A binder for this site on H/ACA ribonucleoprotein complex subunit 2 faces a chemically mixed surface: nonpolar side chains, which are favorable to bury, lie beside acidic ones, which need water or a polar partner. The starting design is a helical minibinder of 81 residues. All structures and binding outcomes here are computed, not measured.

Target sequence: MTKVKKEKGIKEEAGATETGGTETGVTEKSYQELIANINPIANPLATKKLSKKLYKCVKKASKLKQIRRGVKEVQKFINKGETGIVVLAGDTLPIDVYCHLPVMCEDRSLPYAYIPSKVDLGSSAGSKRPTCVIMIKSHEDYKEAYDECFDEVSSLPKPL

Starting binder sequence: GLEEAKNMLRELKEELEELKREPSARRAERLMRRYLRLKERVDELSREDPEGIKDFRREFRIFGRKMRYWIEEVLRRERNQ

The predicted pose of the binder on its target:
């Protein structure tokens, strides 16, 4: 005879280090589900906290038209020597479409990181379409947020 | 030197296509070992003539990312069955 005992627990919500609403935020449960589905070469992967910072920075930059969107445009501006933060979506397939971008970034010492969702990346830029890569440019209006993201992404462990 | 490394990469590219067609942990392990051996040669060549190997090294690194994706997918399939 087995007795199933349901225990009512008070679920302790792990708060983000930042207070505030759910702007471009990602809950812990949503993040864990997303990273389960990313491709295995999505390294370095931004943490939940860093992903939120990146999405906010993309949103601000997008409003000022300070982003490059899509593989062709990002590649073009990297080749021209532009600087910025390159944000890739780790659930984008086939990987052949963009797997060269990390090598290009590494050759130019550009900070880059993956976030878990092309849908979320697109949404942060105001698009209903999924977006596989965005390059964020620096701008005075969001310089503090940009510099923080730049430093954090630059500090991520590099893949081999 | 460089021509030998180019031949090794060509062989690895063929082996990757075989892995895609007939996935197995054995093929994945062999491909990884051969890749790592070539990486040692690329690192040596890069120290001797970094400018002369630059384009090949870029191609090699892009291949490495594609190879790693497929190896990880094969190993994932073996675990999940």
């Amino acid at each position: 005879m087995t007795k199933v005992k349901k225990e009512k627990g008070i679920k302790e919500e792990a708060g983000a280090t930042e207070t505030g609403g759910t702007e471009t935020g990602v809950t812990e449960k949503s993040y864990q589900e997303l990273i389960a589905n990313i491709n295995p070469i999505a390294n370095p992967l931004a943490t939940k906290k860093l992903s939120k910072k990146l999405y906010k920075c993309v949103k601000k930059a997008s409003k000022l038209k300070q982003i490059r969107r899509g593989v062709k445009e990002v590649q073009k501006f990297i080749n021209k020597g532009e600087t910025g933060i390159v944000v890739l979506a780790g659930d984008t397939l086939p990987i052949d479409v963009y797997c060269h971008l990390p090598v290009m970034c590494e050759d130019r010492s550009l900070p880059y990181a993956y976030i878990p969702s092309k849908v979320d990346l697109g949404s942060s830029a105001g698009s209903k379409r999924p977006t596989c890569v965005i390059m964020i440019k620096s701008h005075e209006d969001y310089k503090e947020a940009y510099d923080e993201c730049f430093d954090e992404v630059s500090s991520l462990p590099k893949p081999l | 030197g460089l021509e030998e490394a180019k031949n090794m990469l060509r062989e690895l590219k063929e082996e990757l296509e075989e892995l895609k067609r007939e996935p197995s942990a054995r093929r994945a392990e062999r491909l990884m070992r051969r890749y790592l051996r070539l990486k040692e040669r690329v690192d040596e060549l890069s120290r001797e003539d970094p400018e002369g190997i630059k384009d090949f090294r870029r191609e090699f690194r892009i291949f490495g990312r594609k190879m790693r994706y497929w190896i990880e997918e094969v190993l994932r399939r073996e675990r999940n069955q």

The binder meets the target through helix 3. At one end, its Arg58 and Arg61 form salt bridges with target Asp107, and Arg61 also pairs with Glu106. In the middle, binder Ile62 and Lys66 lie against the target helix carrying Cys99, His100 and Val103, while binder Arg65 supplies hydrogen bonds. Further along, binder Arg68, Tyr69 and Glu72 cover the target loop around Pro40 and Ile41.

In trial 1, with Glu72 to Asn introduced, predicted affinity falls. Binder Glu72 rests against target Pro40, but the variant cannot be placed on the target with confidence, so the structural cause is uncertain. The starting design stays.

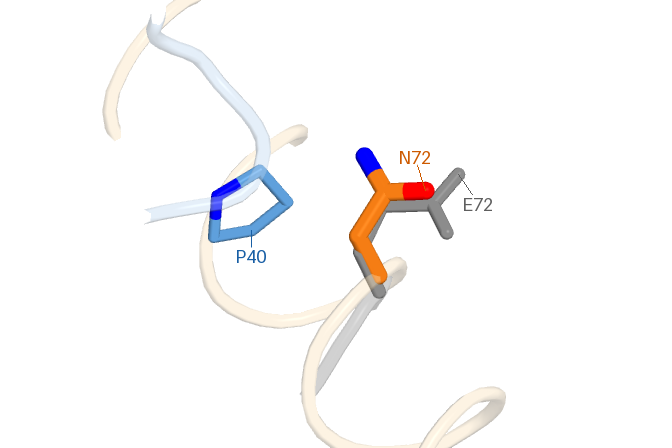
Glu72 to Asn beside target Pro40, with the old side chain in gray, the new one in orange and the target in blue. Each close-up shows one of several predicted models, with close polar atoms joined by dashes; the text follows the consensus of the predictions, so the two can differ.

Trial 2 combines Ser46 to Val with Arg58 to Phe, and the binder is predicted to bind far better. Position 46, in helix 2, has no stable target contact in either form. Position 58 trades its salt bridge with target Asp107 for packing against Val103 and Met104. Covering these nonpolar residues plausibly yields more than an exposed ion pair, though this trial cannot separate the substitutions. Both are carried forward.

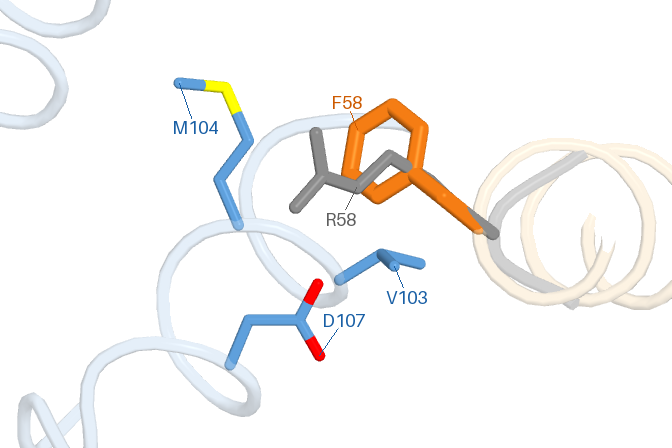
Arg58 to Phe beside target Val103, Met104 and Asp107.

In trial 3, the Arg68 to Thr variant roughly keeps its predicted affinity. Arginine only grazes target Ile41, and the compact threonine sits against it more fully, apparently to little effect. The substitution is not kept.

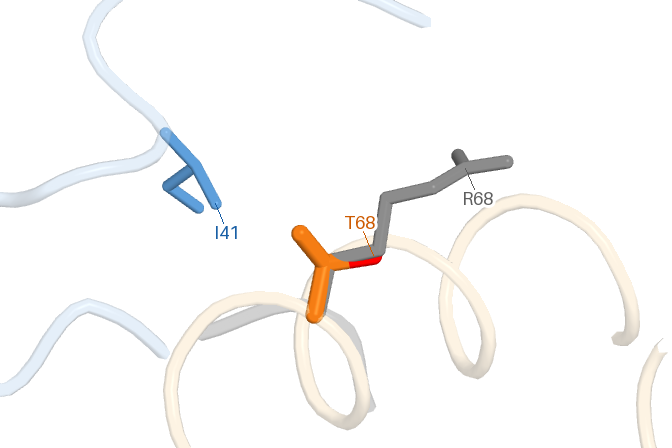
Arg68 to Thr beside target Ile41.

Trial 4 makes Phe58 to Met and Glu72 to Asp, and modelled binding falls far short of the best design so far. Methionine merely brushes target Val103, Met104 and Asp107, while Asp72 retains the contact with target Pro40. A flexible chain may cover the patch less well than a ring, although Asp72 could share the blame. Both are dropped.

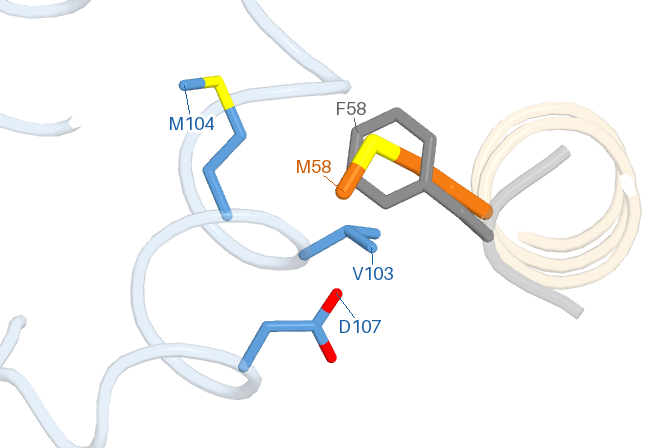
Phe58 to Met beside target Val103, Met104 and Asp107.

The trial 5 mutant, Ile62 to Ser with Arg65 to Tyr, is expected to bind less tightly than the best design so far. Small, polar serine loses most of the packing against target His100 and Val103. Tyrosine gives up arginine's hydrogen bonds to target Tyr114 and the backbone of Ile41 and Cys99, instead lying against Ile41, Pro102 and Val103 and bonding to Glu106. Binder Phe58 gains contact with target His100, while binder Tyr69 loses Ile41. Poorer packing at 62 is one possible cause, and neither substitution is kept.

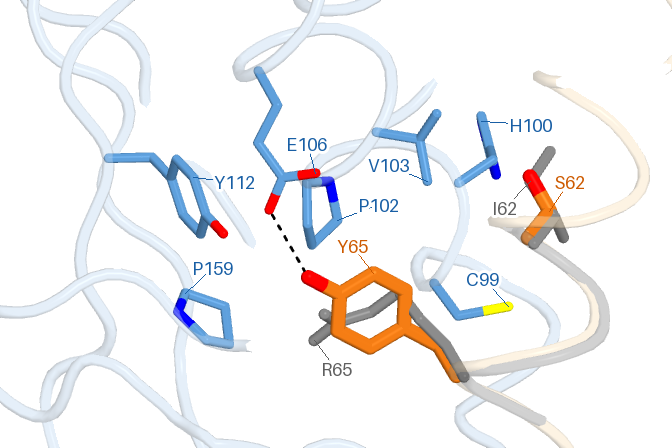
Arg65 to Tyr and Ile62 to Ser among target residues including His100, Pro102, Val103 and Glu106.

In trial 6, with Lys66 to Val and Glu73 to Asp introduced, computed affinity drops. The long lysine lies along target Asp96 and Cys99, whereas valine scarcely reaches them or Ile95. Asp73 loses a faint contact with target Pro40. Either shortening could be responsible, and both are discarded.

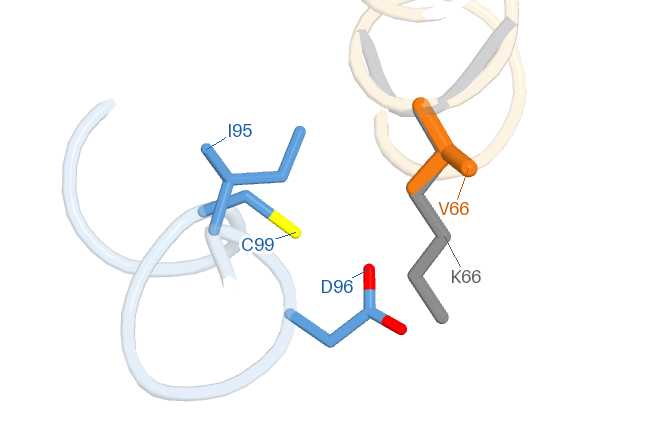
Lys66 to Val beside target Ile95, Asp96 and Cys99.

As for trial 7, Ile62 to Val with Lys66 to Ile, the binder ends up with better predicted binding. Val62 preserves the packing against target His100 and Val103. Ile66 keeps target Asp96 and Cys99 and adds Ile95. The extra nonpolar contact may help, but neither substitution is tested alone here. Both are carried forward.

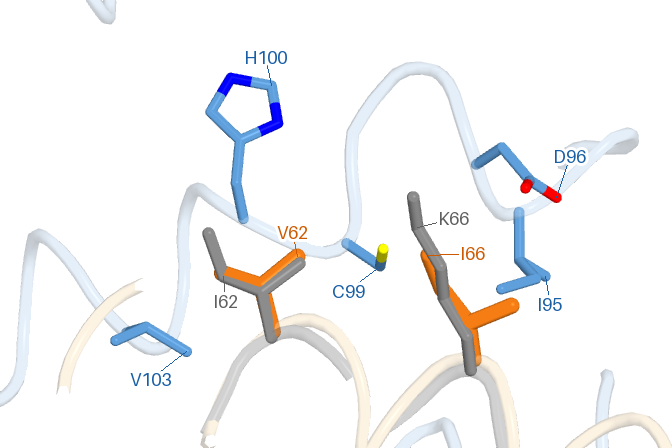
Lys66 to Ile and Ile62 to Val beside target Ile95, Asp96, Cys99, His100 and Val103.

In trial 8, the Arg41 to Glu variant retains about the same predicted affinity. Neither side chain at this helix 2 position steadily engages the target, which probably explains why a charge reversal is tolerated. Arg41 stays.

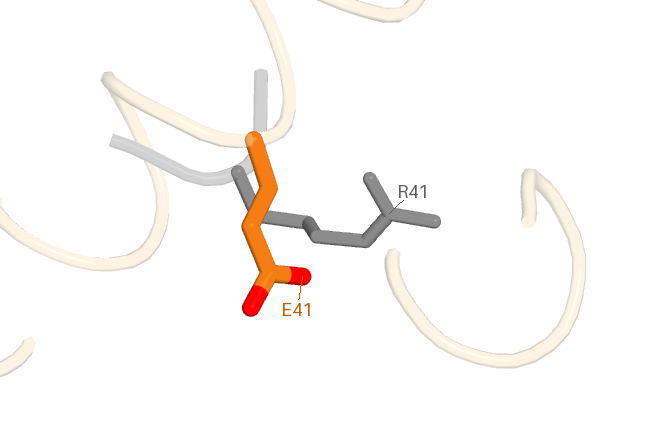
Arg41 to Glu, with no target residue near enough to draw.

Trial 9 makes Phe58 to Arg, and computed binding is far weaker than in the best design so far. The salt bridge with target Asp107 returns, but packing against Val103 and Met104 goes, and binder Ile66 loses target Ile95. Because Val46 remains, this reversal isolates position 58 and supports the inference that nonpolar coverage outweighs charge pairing here. Phe58 stays.

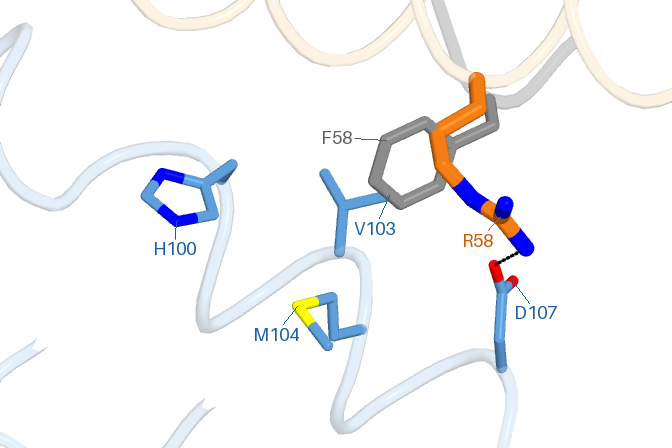
Phe58 to Arg beside target His100, Val103, Met104 and Asp107.

The trial 10 mutant, Met67 to Ala with Arg68 to Thr, is expected to bind much like the best design so far. Position 67 makes no lasting target contact before or after, and either residue at 68 rests on target Ile41. Neither substitution is adopted.

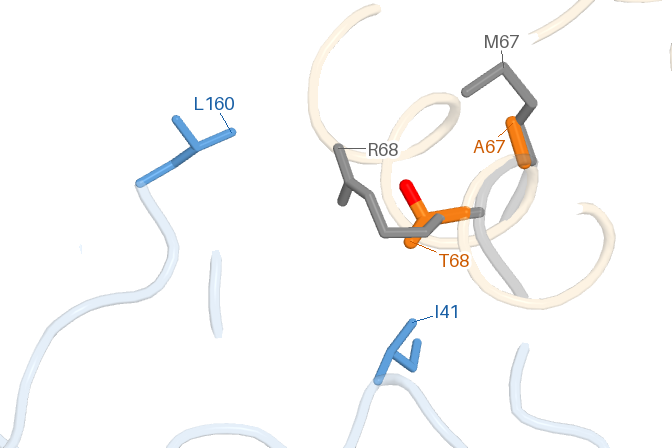
Arg68 to Thr and Met67 to Ala, shown with target Ile41 and Leu160.

In trial 11, with Lys54 to Arg introduced, predicted affinity holds steady. The substitution conserves a positive charge at a helix 3 position where neither residue makes a stable target contact. Lys54 stays.

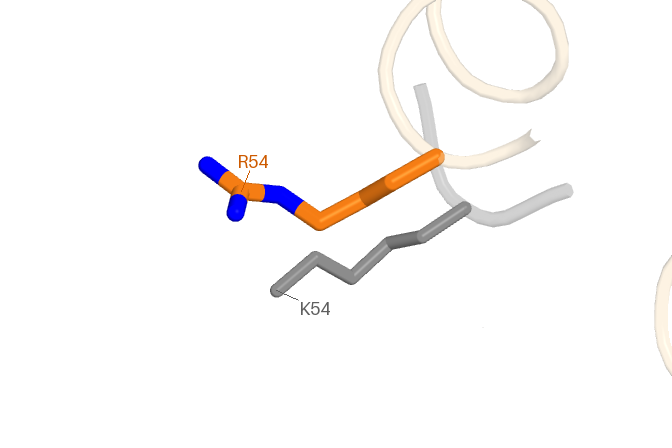
Lys54 to Arg, with no target residue near enough to draw.

Trial 12 pairs Phe58 to Asn with Arg65 to Phe, and the binder is predicted to bind far worse. Asn58 keeps target Val103 and hydrogen bonds to Asp107, but loses Met104. Phe65 lies against target Ile41, Cys99, Pro102 and Val103 without arginine's hydrogen bonds. Binder Ile66 also loses target Ile95, and binder Tyr69 loses Asn39 and Ile41. Removing the ring at 58 fits the earlier losses, though Phe65 may contribute. Both are rejected.

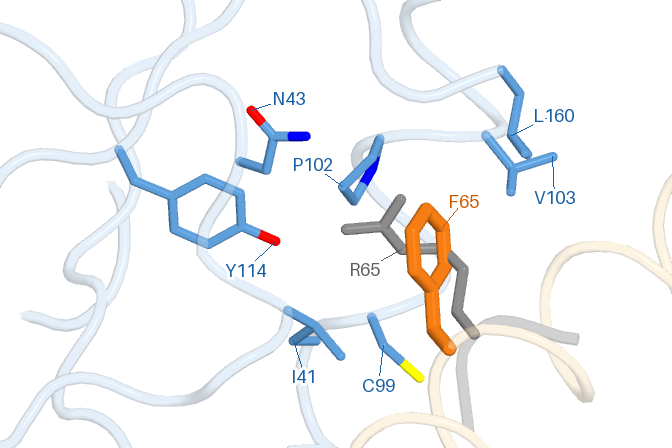
Arg65 to Phe among target residues including Ile41, Cys99, Pro102, Val103 and Tyr114.

In trial 13, the variant with Val62 to Ala and Glu72 to Leu loses a great deal of predicted affinity. Alanine only skims target Cys99, His100 and Val103, and binder Ile66 loses target Ile95. Leu72 still rests on target Pro40. A methyl group probably underfills position 62, but removing the charge at 72 may matter too. Neither is kept.

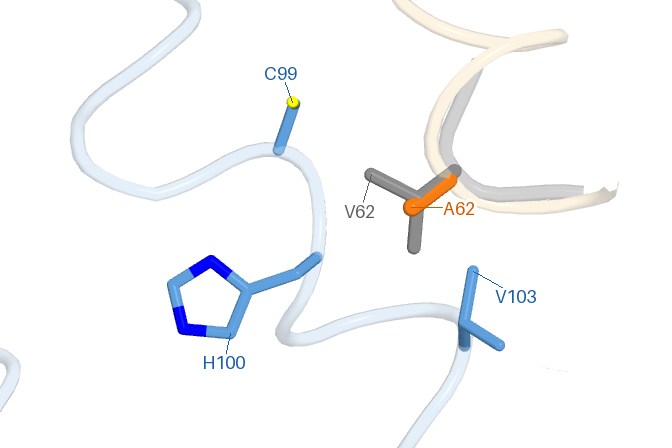
Val62 to Ala beside target Cys99, His100 and Val103.

Trial 14 makes Glu73 to Leu, and modelled binding surpasses the best design so far. Glutamate grazes target Pro40 and leucine has no stable contact, so contacts do not explain the gain. Removing a negative charge near a partly acidic site, or steadying the helix, might help. Leu73 is carried forward.

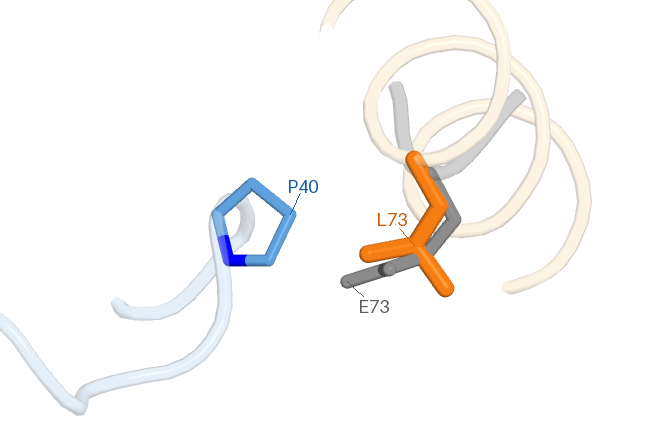
Glu73 to Leu, shown with target Pro40.

The trial 15 mutant, Arg57 to Met with Ile66 to Phe, is expected to bind more weakly than the best design so far. Met57 loses a marginal contact with target Asp107. Phe66 keeps target Ile95 and Asp96 but loses Cys99, while binder Arg65 gains packing against target Ile41. The ring may fit less well than a branched chain, or the charge at 57 may be missed. Both are dropped.

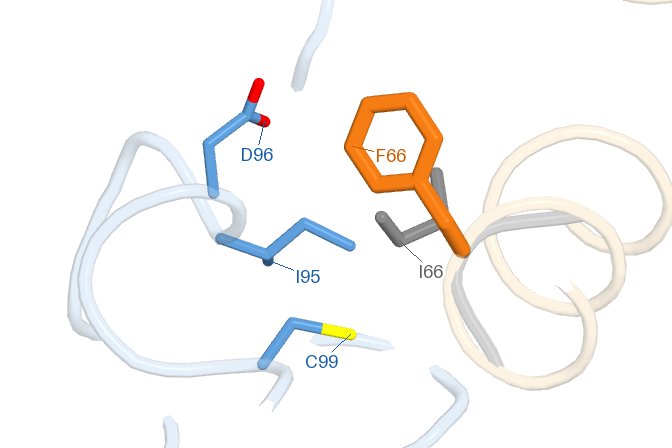
Ile66 to Phe beside target Ile95, Asp96 and Cys99, with the old binder overlaid on the new pose.

In trial 16, with Arg57 to Lys and Arg65 to Leu introduced, computed affinity stays about level. Lys57 keeps the charge but no longer brushes target Asp107. Leu65 loses arginine's hydrogen bonds and its packing against target Pro102, only lightly meeting Ile41, Ile95, Cys99 and Val103. The contacts do not explain this tolerance, which suggests that those bonds are dispensable. Both arginines stay.

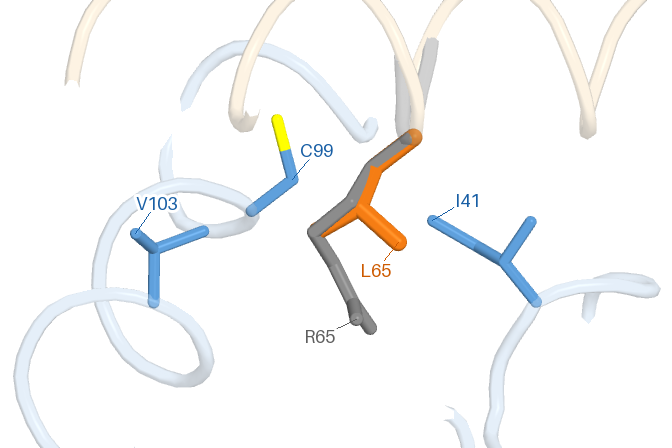
Arg65 to Leu beside target Ile41, Cys99 and Val103, with the old binder overlaid on the new pose.

As for trial 17, Ile66 to Val, the binder is predicted to bind about as well as before. Valine has looser contact with target Ile95, Asp96 and Cys99, while binder Arg77 gains packing against target Ile10 and a salt bridge with Glu13, which may compensate. Valine's tolerance here suggests that Asp73 contributes to the loss in trial 6, although the backgrounds differ. Ile66 stays.

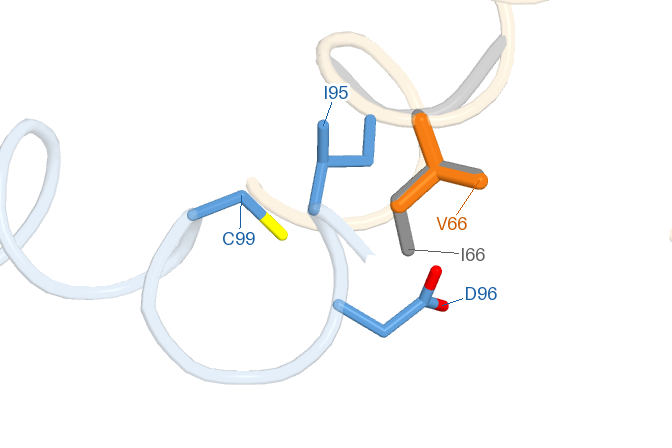
Ile66 to Val beside target Ile95, Asp96 and Cys99, with the old binder overlaid on the new pose.

The best design overall comes from trial 14 and carries Ser46 to Val, Arg58 to Phe, Ile62 to Val, Lys66 to Ile and Glu73 to Leu. It is predicted to bind far better than the start, and its interface is modelled with confidence.

Final binder sequence: GLEEAKNMLRELKEELEELKREPSARRAERLMRRYLRLKERVDELVREDPEGIKDFRFEFRVFGRIMRYWIELVLRRERNQ

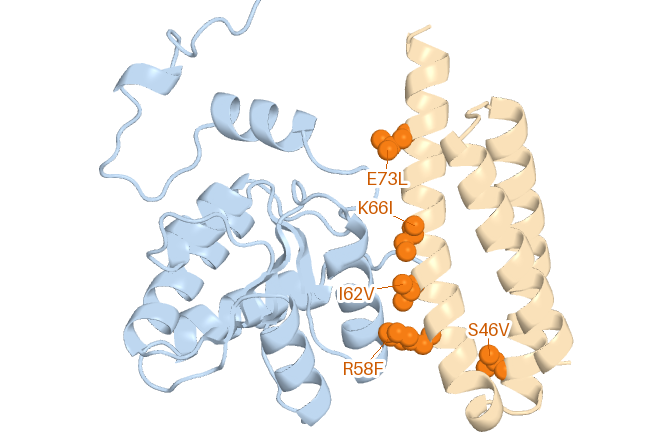
The final complex, with the target in pale blue, the binder in pale orange and the side chains that differ from the start as orange spheres.

The predictions favor a binder helix with a nonpolar stripe at positions 58, 62 and 66. The clearest preference is Phe58 against target Val103 and Met104. Branched aliphatic residues suit the rest: Val or Ile at 62, against target His100 and Val103, and Ile or Val at 66, near target Ile95 and Cys99. Leu is favored over Glu at 73, despite lacking a stable contact.

Around this stripe, binder Arg61 pairs with target Glu106 and Asp107, and binder Tyr69 and Arg76 cover target Pro40, though none of these three is varied. Binder Glu72 is best retained, since every variant that replaces it fares worse. Position 65 accepts Arg or Leu, and the substitutions tried at binder positions 41, 54, 67 and 68 matter little. The predictions argue against Arg at 58 despite its salt bridge. Less conclusively, because they come in paired substitutions, they also disfavor Met or Asn at 58, Ser or Ala at 62, and aromatic rings at 65 or 66.